Student: The target is a fibronectin type-III domain-containing protein from Euteleostomi, possibly just part of it: MRGPRKLEVVEIKSRQITICWEPFGYNVTRCHRYNLTVHYRYQAGGQEQVREEVSWDTESSHPQHTITNLSPYTNVSIKLVLMNPEGRKESQELVVQTDEDVPSAVPLESIQGSTFEEKIFLQWREPVQTYGVITLYEITYKAVSSFDPEIDLSNQSGRVSKLGNETHYLFFGLYPGTTYSFTIRASTAKGFGPPITNQFTTKISGI

The starting minibinder is: QRRRIWEVDDFRSDSDIEAFLMELLEMSDRMDPRAKRRVDQLIRALLQFMDNPSMSAAEKREFLERIIEGLEEILQ

The predicted pose of the binder on its target:
């Protein structure tokens, strides 16, 4: 009895991996009871997850199996295990990383604004689920109301881009007593994740 | 108006640098326009320093010494 051979990757997506292997001979597939399982393991939440799935219908000239429900940007170790009356045989392990996906939102509670009369120092933390390497943060801001009803707020808006390792920005030249809305998105190579919004109000002098 | 003298050895962690930034921002709010502009220049430099993780320990120390010296000049 030979073990599974030529375990290869056919396709990698952000949450799926499709593998293939060399077809088994007629004597293995027709005359013997056998069980082919796909064993795979990966890290999730600091713990190793170990899974196995039965592969059926192995008479194809190009046998394949798709592993689903994987997390993006995750290393997955895969092997095939053949069981029959003669014993148990394993393939070599194959290590594959799933593709990146867009990250989760920046945590709302991580968005802090230290406020001053004409400045706001905005700070945040990276998304809980990065699903890749964070490349950019895009912050859009807009004045939404002011204590002084005479102030024209139409020009009090803009957009700032920060690198993925930069999680703060100081806004200058703001109006006192004015509420600004800040919307943040983080990106990976796959694109921007969902936006999140918080608001902060500049101080008014105690004059 | 002079605050307590800052020394480079007071900046042992990123949180110490952030606290210094907050002090500069508070001071800027209370200064006349000319002093405010000078302190805001130091604030901008400190923000750029906070964004540059590749500096050596010696480079970081030299940079902070310059910021502190600049601040002390403004406060004299």

All structures and binding effects here are computed predictions, with no experimental measurement behind them.

The first variant carries M22->V, E26->K and D29->E in the binder's first helix. M22 rests on target F121, E26 and D29 on target F116, and D29 also hydrogen-bonds to the backbone of target E117. What happens?

Tutor: It comes out far behind the starting design, our baseline. E29 keeps the backbone bond and V22 adds target S114, but K26 only grazes F116. Binder L25 and S28 lose target K119, and binder R44 loses target F172, so the changes may unsettle both interface helices.

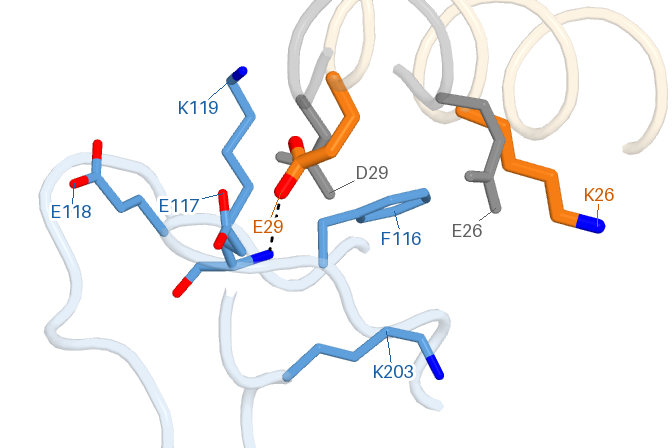
D29->E and E26->K near target F116, E117 and K119, with old side chains gray, new ones orange and target residues blue. Here and below, any dashes link polar atoms that lie close in one sampled model; only those that persist from model to model count as bonds in the text.

Student: What about S28->T, D29->S and R44->M? S28 hydrogen-bonds to target K119, D29 holds the E117 loop, and R44, in the second helix, lies against F172.

Tutor: The prediction puts it far behind, with no reliable binding pose. Serine may be too short for the backbone bond, though any of these mutations could be responsible.

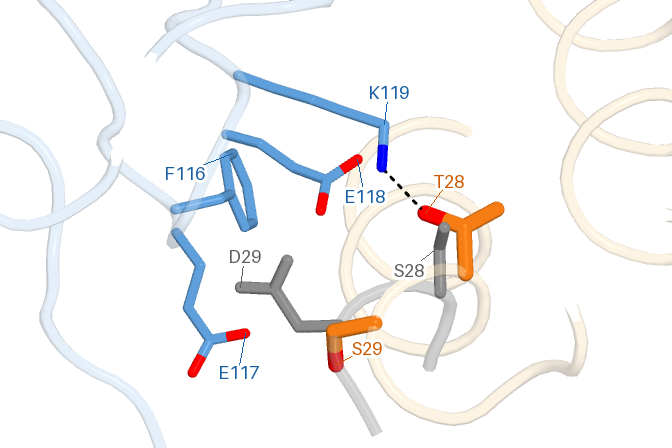
D29->S and S28->T beside target F116, E117, E118 and K119.

Student: Next are E18->L, E26->T and D40->R. E18 hydrogen-bonds to target Q123, E26 touches F116, and D40 forms a salt bridge with K119 while contacting F172.

Tutor: This falls far behind too, and cannot be placed confidently. Leucine's side chain cannot hydrogen-bond, and arginine would put a positive charge beside the target's lysine. Either could hurt.

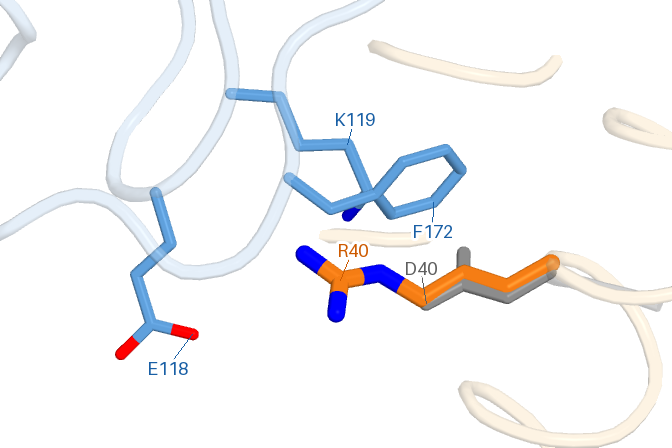
D40->R overlaid on the baseline pose, near target E118, K119 and F172.

Student: And D40->A with D51->Q? D40 pairs with K119, while D51 bridges to target K162, hydrogen-bonds to H168 and sits against E166.

Tutor: It lands far behind, in a different pose. A40 now touches target A189, and Q51 has no lasting partner. Removing both acids plausibly releases the salt bridges that position the second helix.

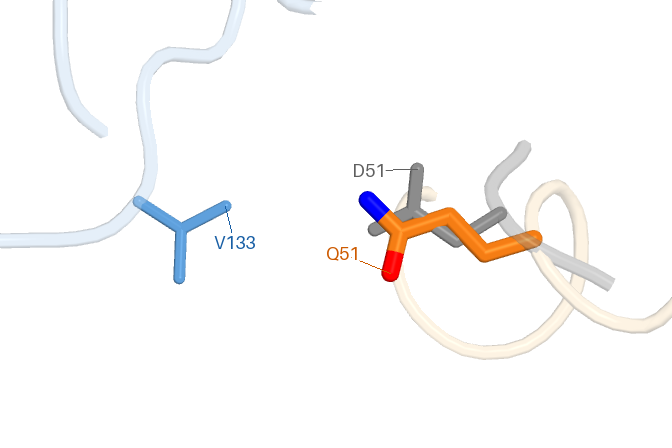
D51->Q near target V133, with the baseline binder overlaid on the variant's pose.

Student: E26 and D29 both lie against F116. How do E26->L and D29->L fare?

Tutor: They come out far behind, without a dependable pose. Leucine might suit an aromatic neighbor, but it cannot reproduce D29's hydrogen bond to the E117 backbone, which may matter more.

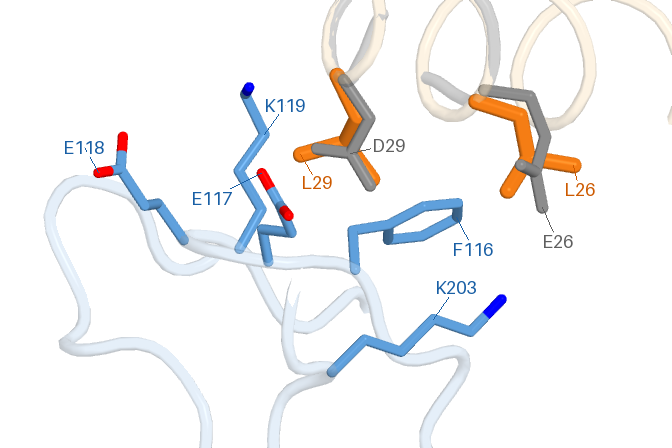
D29->L and E26->L overlaid on the baseline pose, near target F116, E117 and K119.

Student: Now S28->Y and L47->W. S28 bonds to K119, and L47, in the second helix, meets target L170.

Tutor: That variant trails by a wide margin, its placement uncertain. Both replacements are much bulkier and could keep the helices from settling against the target's strands.

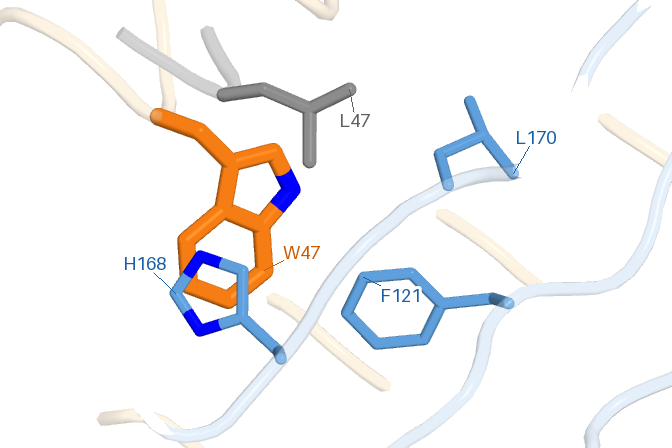
L47->W overlaid on the baseline pose, with target F121, H168 and L170.

Student: What of E18->D, L21->I and D51->I? E18 reaches Q123, L21 sits on F121, and D51 engages K162, E166 and H168.

Tutor: Far behind, with no convincing pose. D51->I is the most drastic chemically, removing a charge and hydrogen-bond acceptor, but the subtler mutations may contribute.

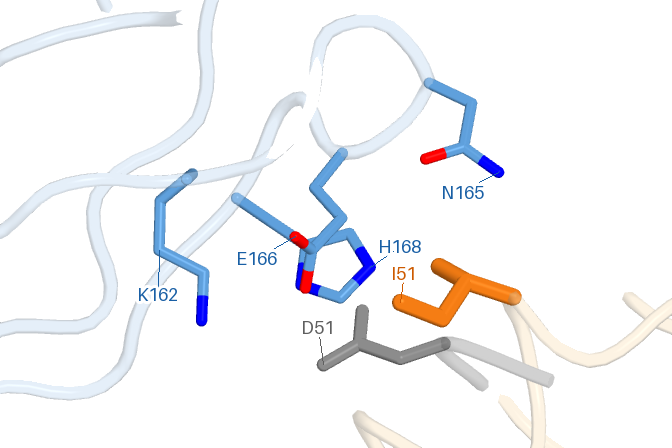
D51->I among target K162, N165, E166 and H168.

Student: Take K36->L and D40->E, both in the second helix. K36 brushes target E118, and D40 has its K119 bridge and F172 contact.

Tutor: It comes out plainly behind. L36 has no stable contact and E40 scarcely reaches K119. Binder D29 takes over that salt bridge and leaves F116. Since glutamate keeps the charge, length may matter at 40, although losing K36 could also cost something.

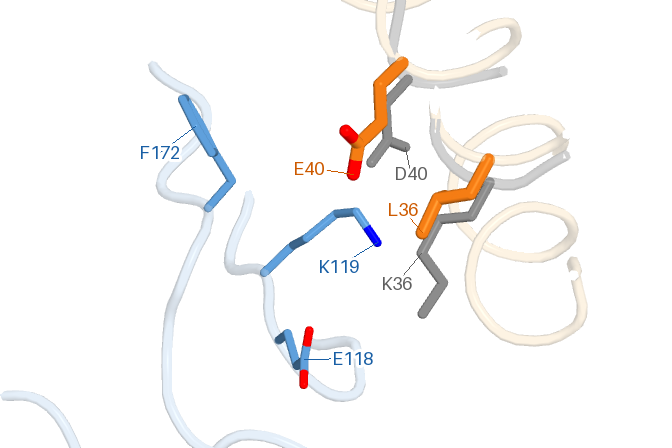
D40->E and K36->L near target E118, K119 and F172.

Student: How about M22->I and D29->N? M22 covers F121, and D29 binds the E117 backbone, close to that residue's negative side chain.

Tutor: The pair finishes far behind, with no trustworthy pose. Asparagine should ease the charge repulsion, but its amide may not replace aspartate as a backbone hydrogen-bond acceptor. This variant alone cannot separate the two mutations.

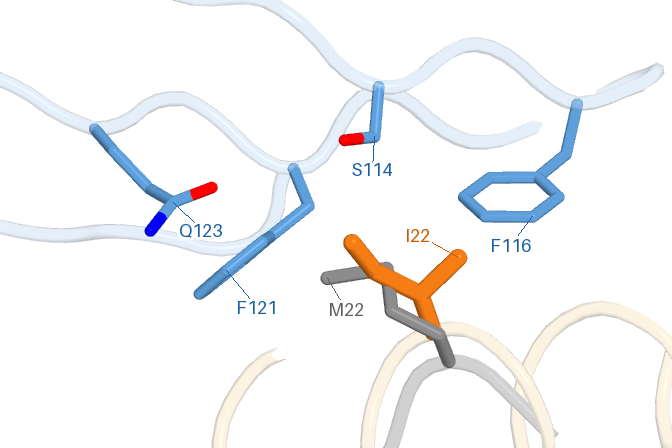
M22->I beside target S114, F116, F121 and Q123.

Student: And M22->L with E26->V, where the old residues touch F121 and F116 respectively?

Tutor: It comes out about level, so the baseline stays. L22 keeps the F121 contact, while V26 only skims F116. Apparently another hydrophobic residue can serve at 22, and glutamate is dispensable at 26.

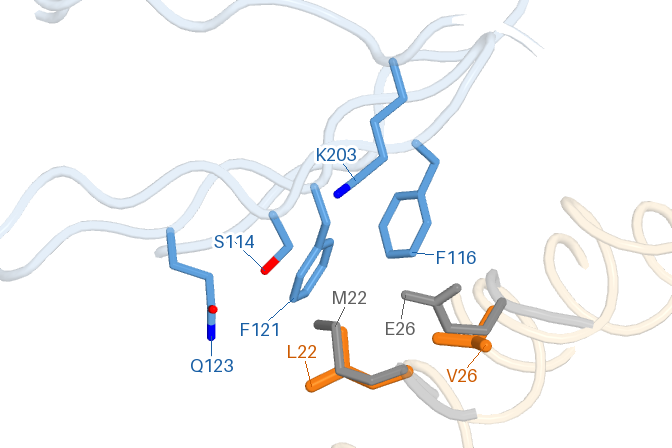
M22->L and E26->V with target S114, F116, F121 and Q123.

Student: Next, L25->Q and R44->L. L25 nestles among F116, K119 and L170, and R44 leans on F172.

Tutor: The prediction leaves it far behind and finds no secure pose. Glutamine would put a polar group into a largely hydrophobic patch, a likely penalty, though R44->L may share the blame.

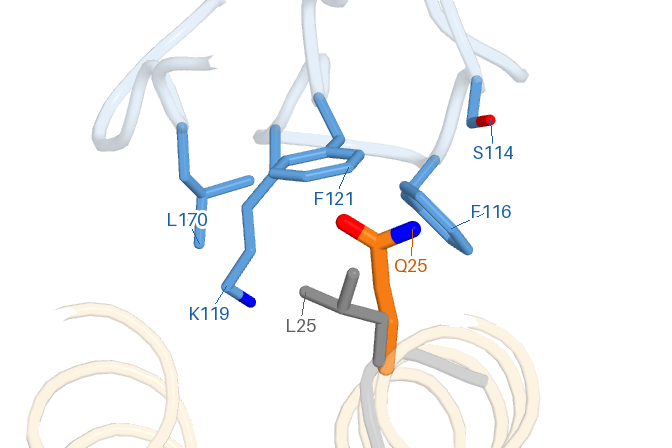
L25->Q overlaid on the baseline pose, among target F116, K119, F121 and L170.

Student: What about E18->K and E26->A? E18 has the hydrogen bond to Q123, and E26 the contact with F116.

Tutor: This comes out clearly ahead and becomes the baseline, with both mutations carried forward. K18 still hydrogen-bonds to Q123 and now also lies against it, while A26 makes only glancing contact with F116. Lysine's long chain may fit better, and dropping the acids may suit a target face containing E117 and E118. Neither mutation is tested alone.

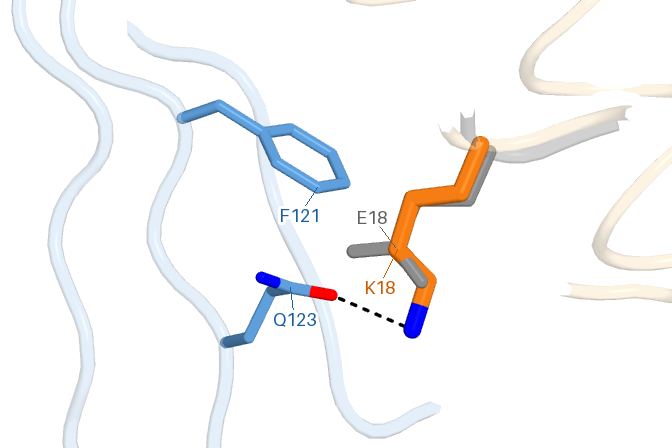
E18->K next to target F121 and Q123.

Student: On that baseline come M22->I, L25->I and S28->G. M22 touches S114 and F121, L25 touches F116, K119 and L170, and S28 bonds to K119.

Tutor: It moves clearly ahead, and all three mutations join the baseline. I22 adds F116, I25 keeps leucine's partners, and G28 has no steady contact. Binder K18 gains F121 and A26 settles onto F116, although D29 leaves F116 and K36 approaches the like-charged K119. Snugger hydrophobic packing may outweigh the lost serine bond. With M22->I tolerated here, D29->N looks the likelier culprit in their earlier pairing.

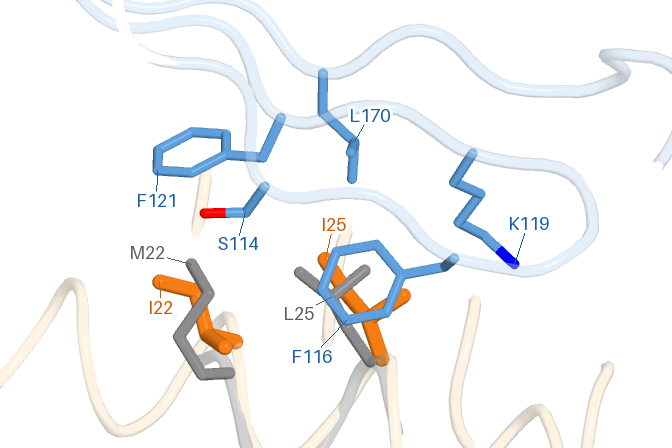
L25->I and M22->I against target S114, F116, K119, F121 and L170.

Student: Now M27->I, I43->A and I68->L. I43 rests on F172, while M27, in the first helix, and I68, in the third, have no regular target contact.

Tutor: It slips plainly behind. None of the new residues holds a target contact, and binder L47 also loses F172, which it touches in this baseline. Alanine probably leaves that ring poorly covered, though the other mutations could affect the binder's own packing.

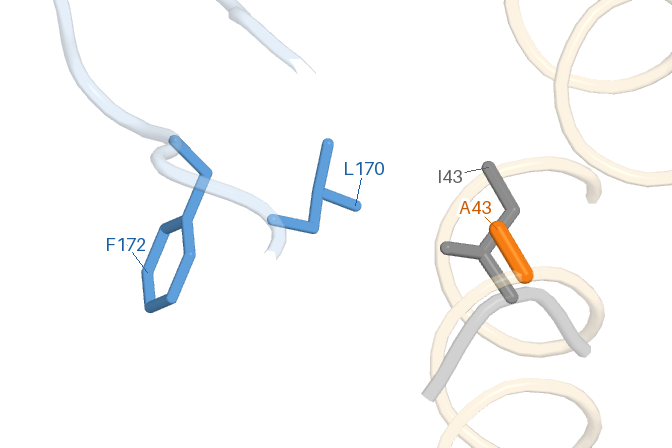
I43->A beside target L170 and F172.

Student: How do I25->V, D29->N and R44->M do? I25 fills the patch at F116, K119 and L170, D29 holds E117, and R44 contacts F172.

Tutor: They end up far behind, with the pose unresolved. Valine may underfill the patch, but the other two mutations also appear in earlier variants that fall far behind, so the cause is unclear.

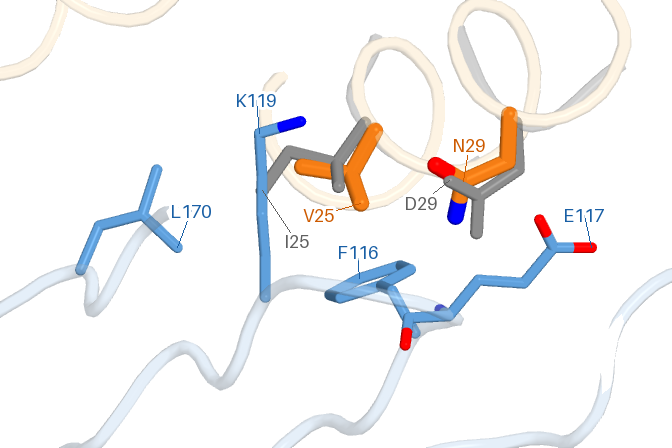
I25->V and D29->N overlaid on the baseline pose, near target F116, E117, K119 and L170.

Student: And D29->E with D40->R? The old residues bind the E117 backbone and the K119 side chain, respectively.

Tutor: The variant comes out far behind. E29 touches F116 but lacks the backbone bond, and R40 finds no steady partner. Binder K18 loses F121, and K36 loses the salt bridge to E118 that it makes in this baseline. Reversing the charge opposite K119 and lengthening residue 29 probably disturb the fit around this loop.

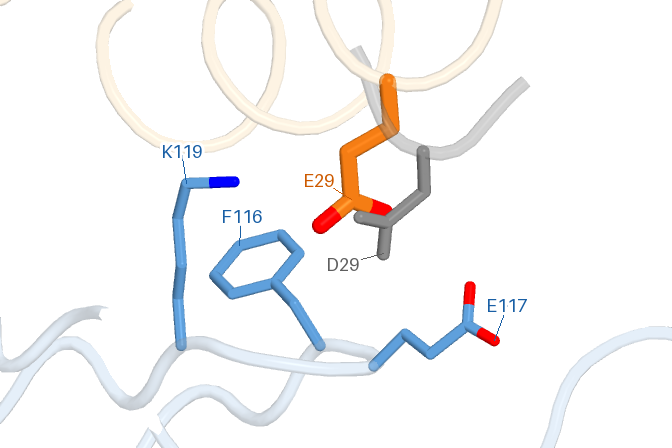
D29->E near target F116, E117 and K119.

Student: What about P33->R and K36->R? P33, in the second helix, has no consistent target contact, while K36 pairs with E118 near K119.

Tutor: The prediction is essentially a tie, and neither mutation is kept. R33 stays out of contact, and R36 bridges to both E117 and E118. The contacts don't explain why that brings no gain.

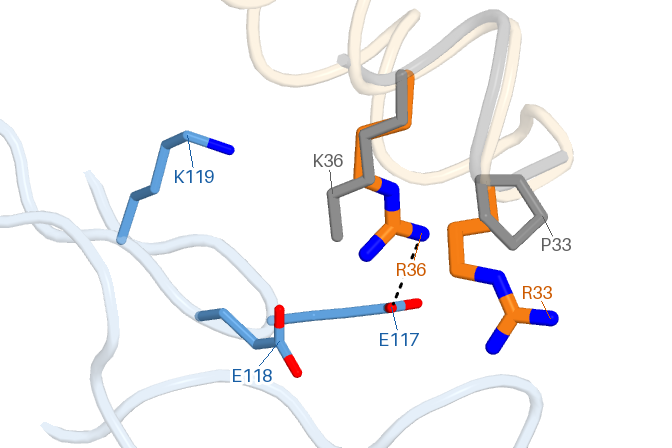
K36->R and P33->R near target E117, E118 and K119.

Student: Which design is best overall, then?

Tutor: The one with E18->K, M22->I, L25->I, E26->A and S28->G. It comes out far ahead of the start in the prediction, with a confidently modelled interface: QRRRIWEVDDFRSDSDIKAFLIELIAMGDRMDPRAKRRVDQLIRALLQFMDNPSMSAAEKREFLERIIEGLEEILQ

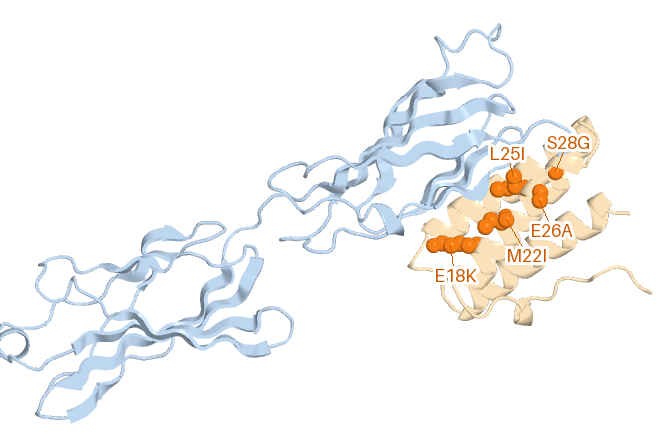
The whole final complex, with the target pale blue, the binder pale orange and side chains that differ from the start as orange spheres.

Student: What does this target want from a binder?

Tutor: The predictions favor hydrophobic side chains over its strands and the neighboring F116. Binder L21, I22 and I25 cover the patch around F116, F121 and L170, while I43, L47 and R44 cover F172 and M50 meets H168. Lysine suits position 18 beside Q123, small residues work at 26 and 28, and either lysine or arginine at 36 can pair with E118.

They also favor keeping the binder's aspartates: D29 for the E117 backbone, D40 for K119, and D51 for K162 and H168. Every variant replacing one falls behind, even with glutamate, as does every variant replacing R44. It looks best to avoid a positive charge at 40, a polar residue at 25, a smaller one at 43, and large aromatics at 28 and 47. Because mutations always come in groups, each of these preferences remains an inference.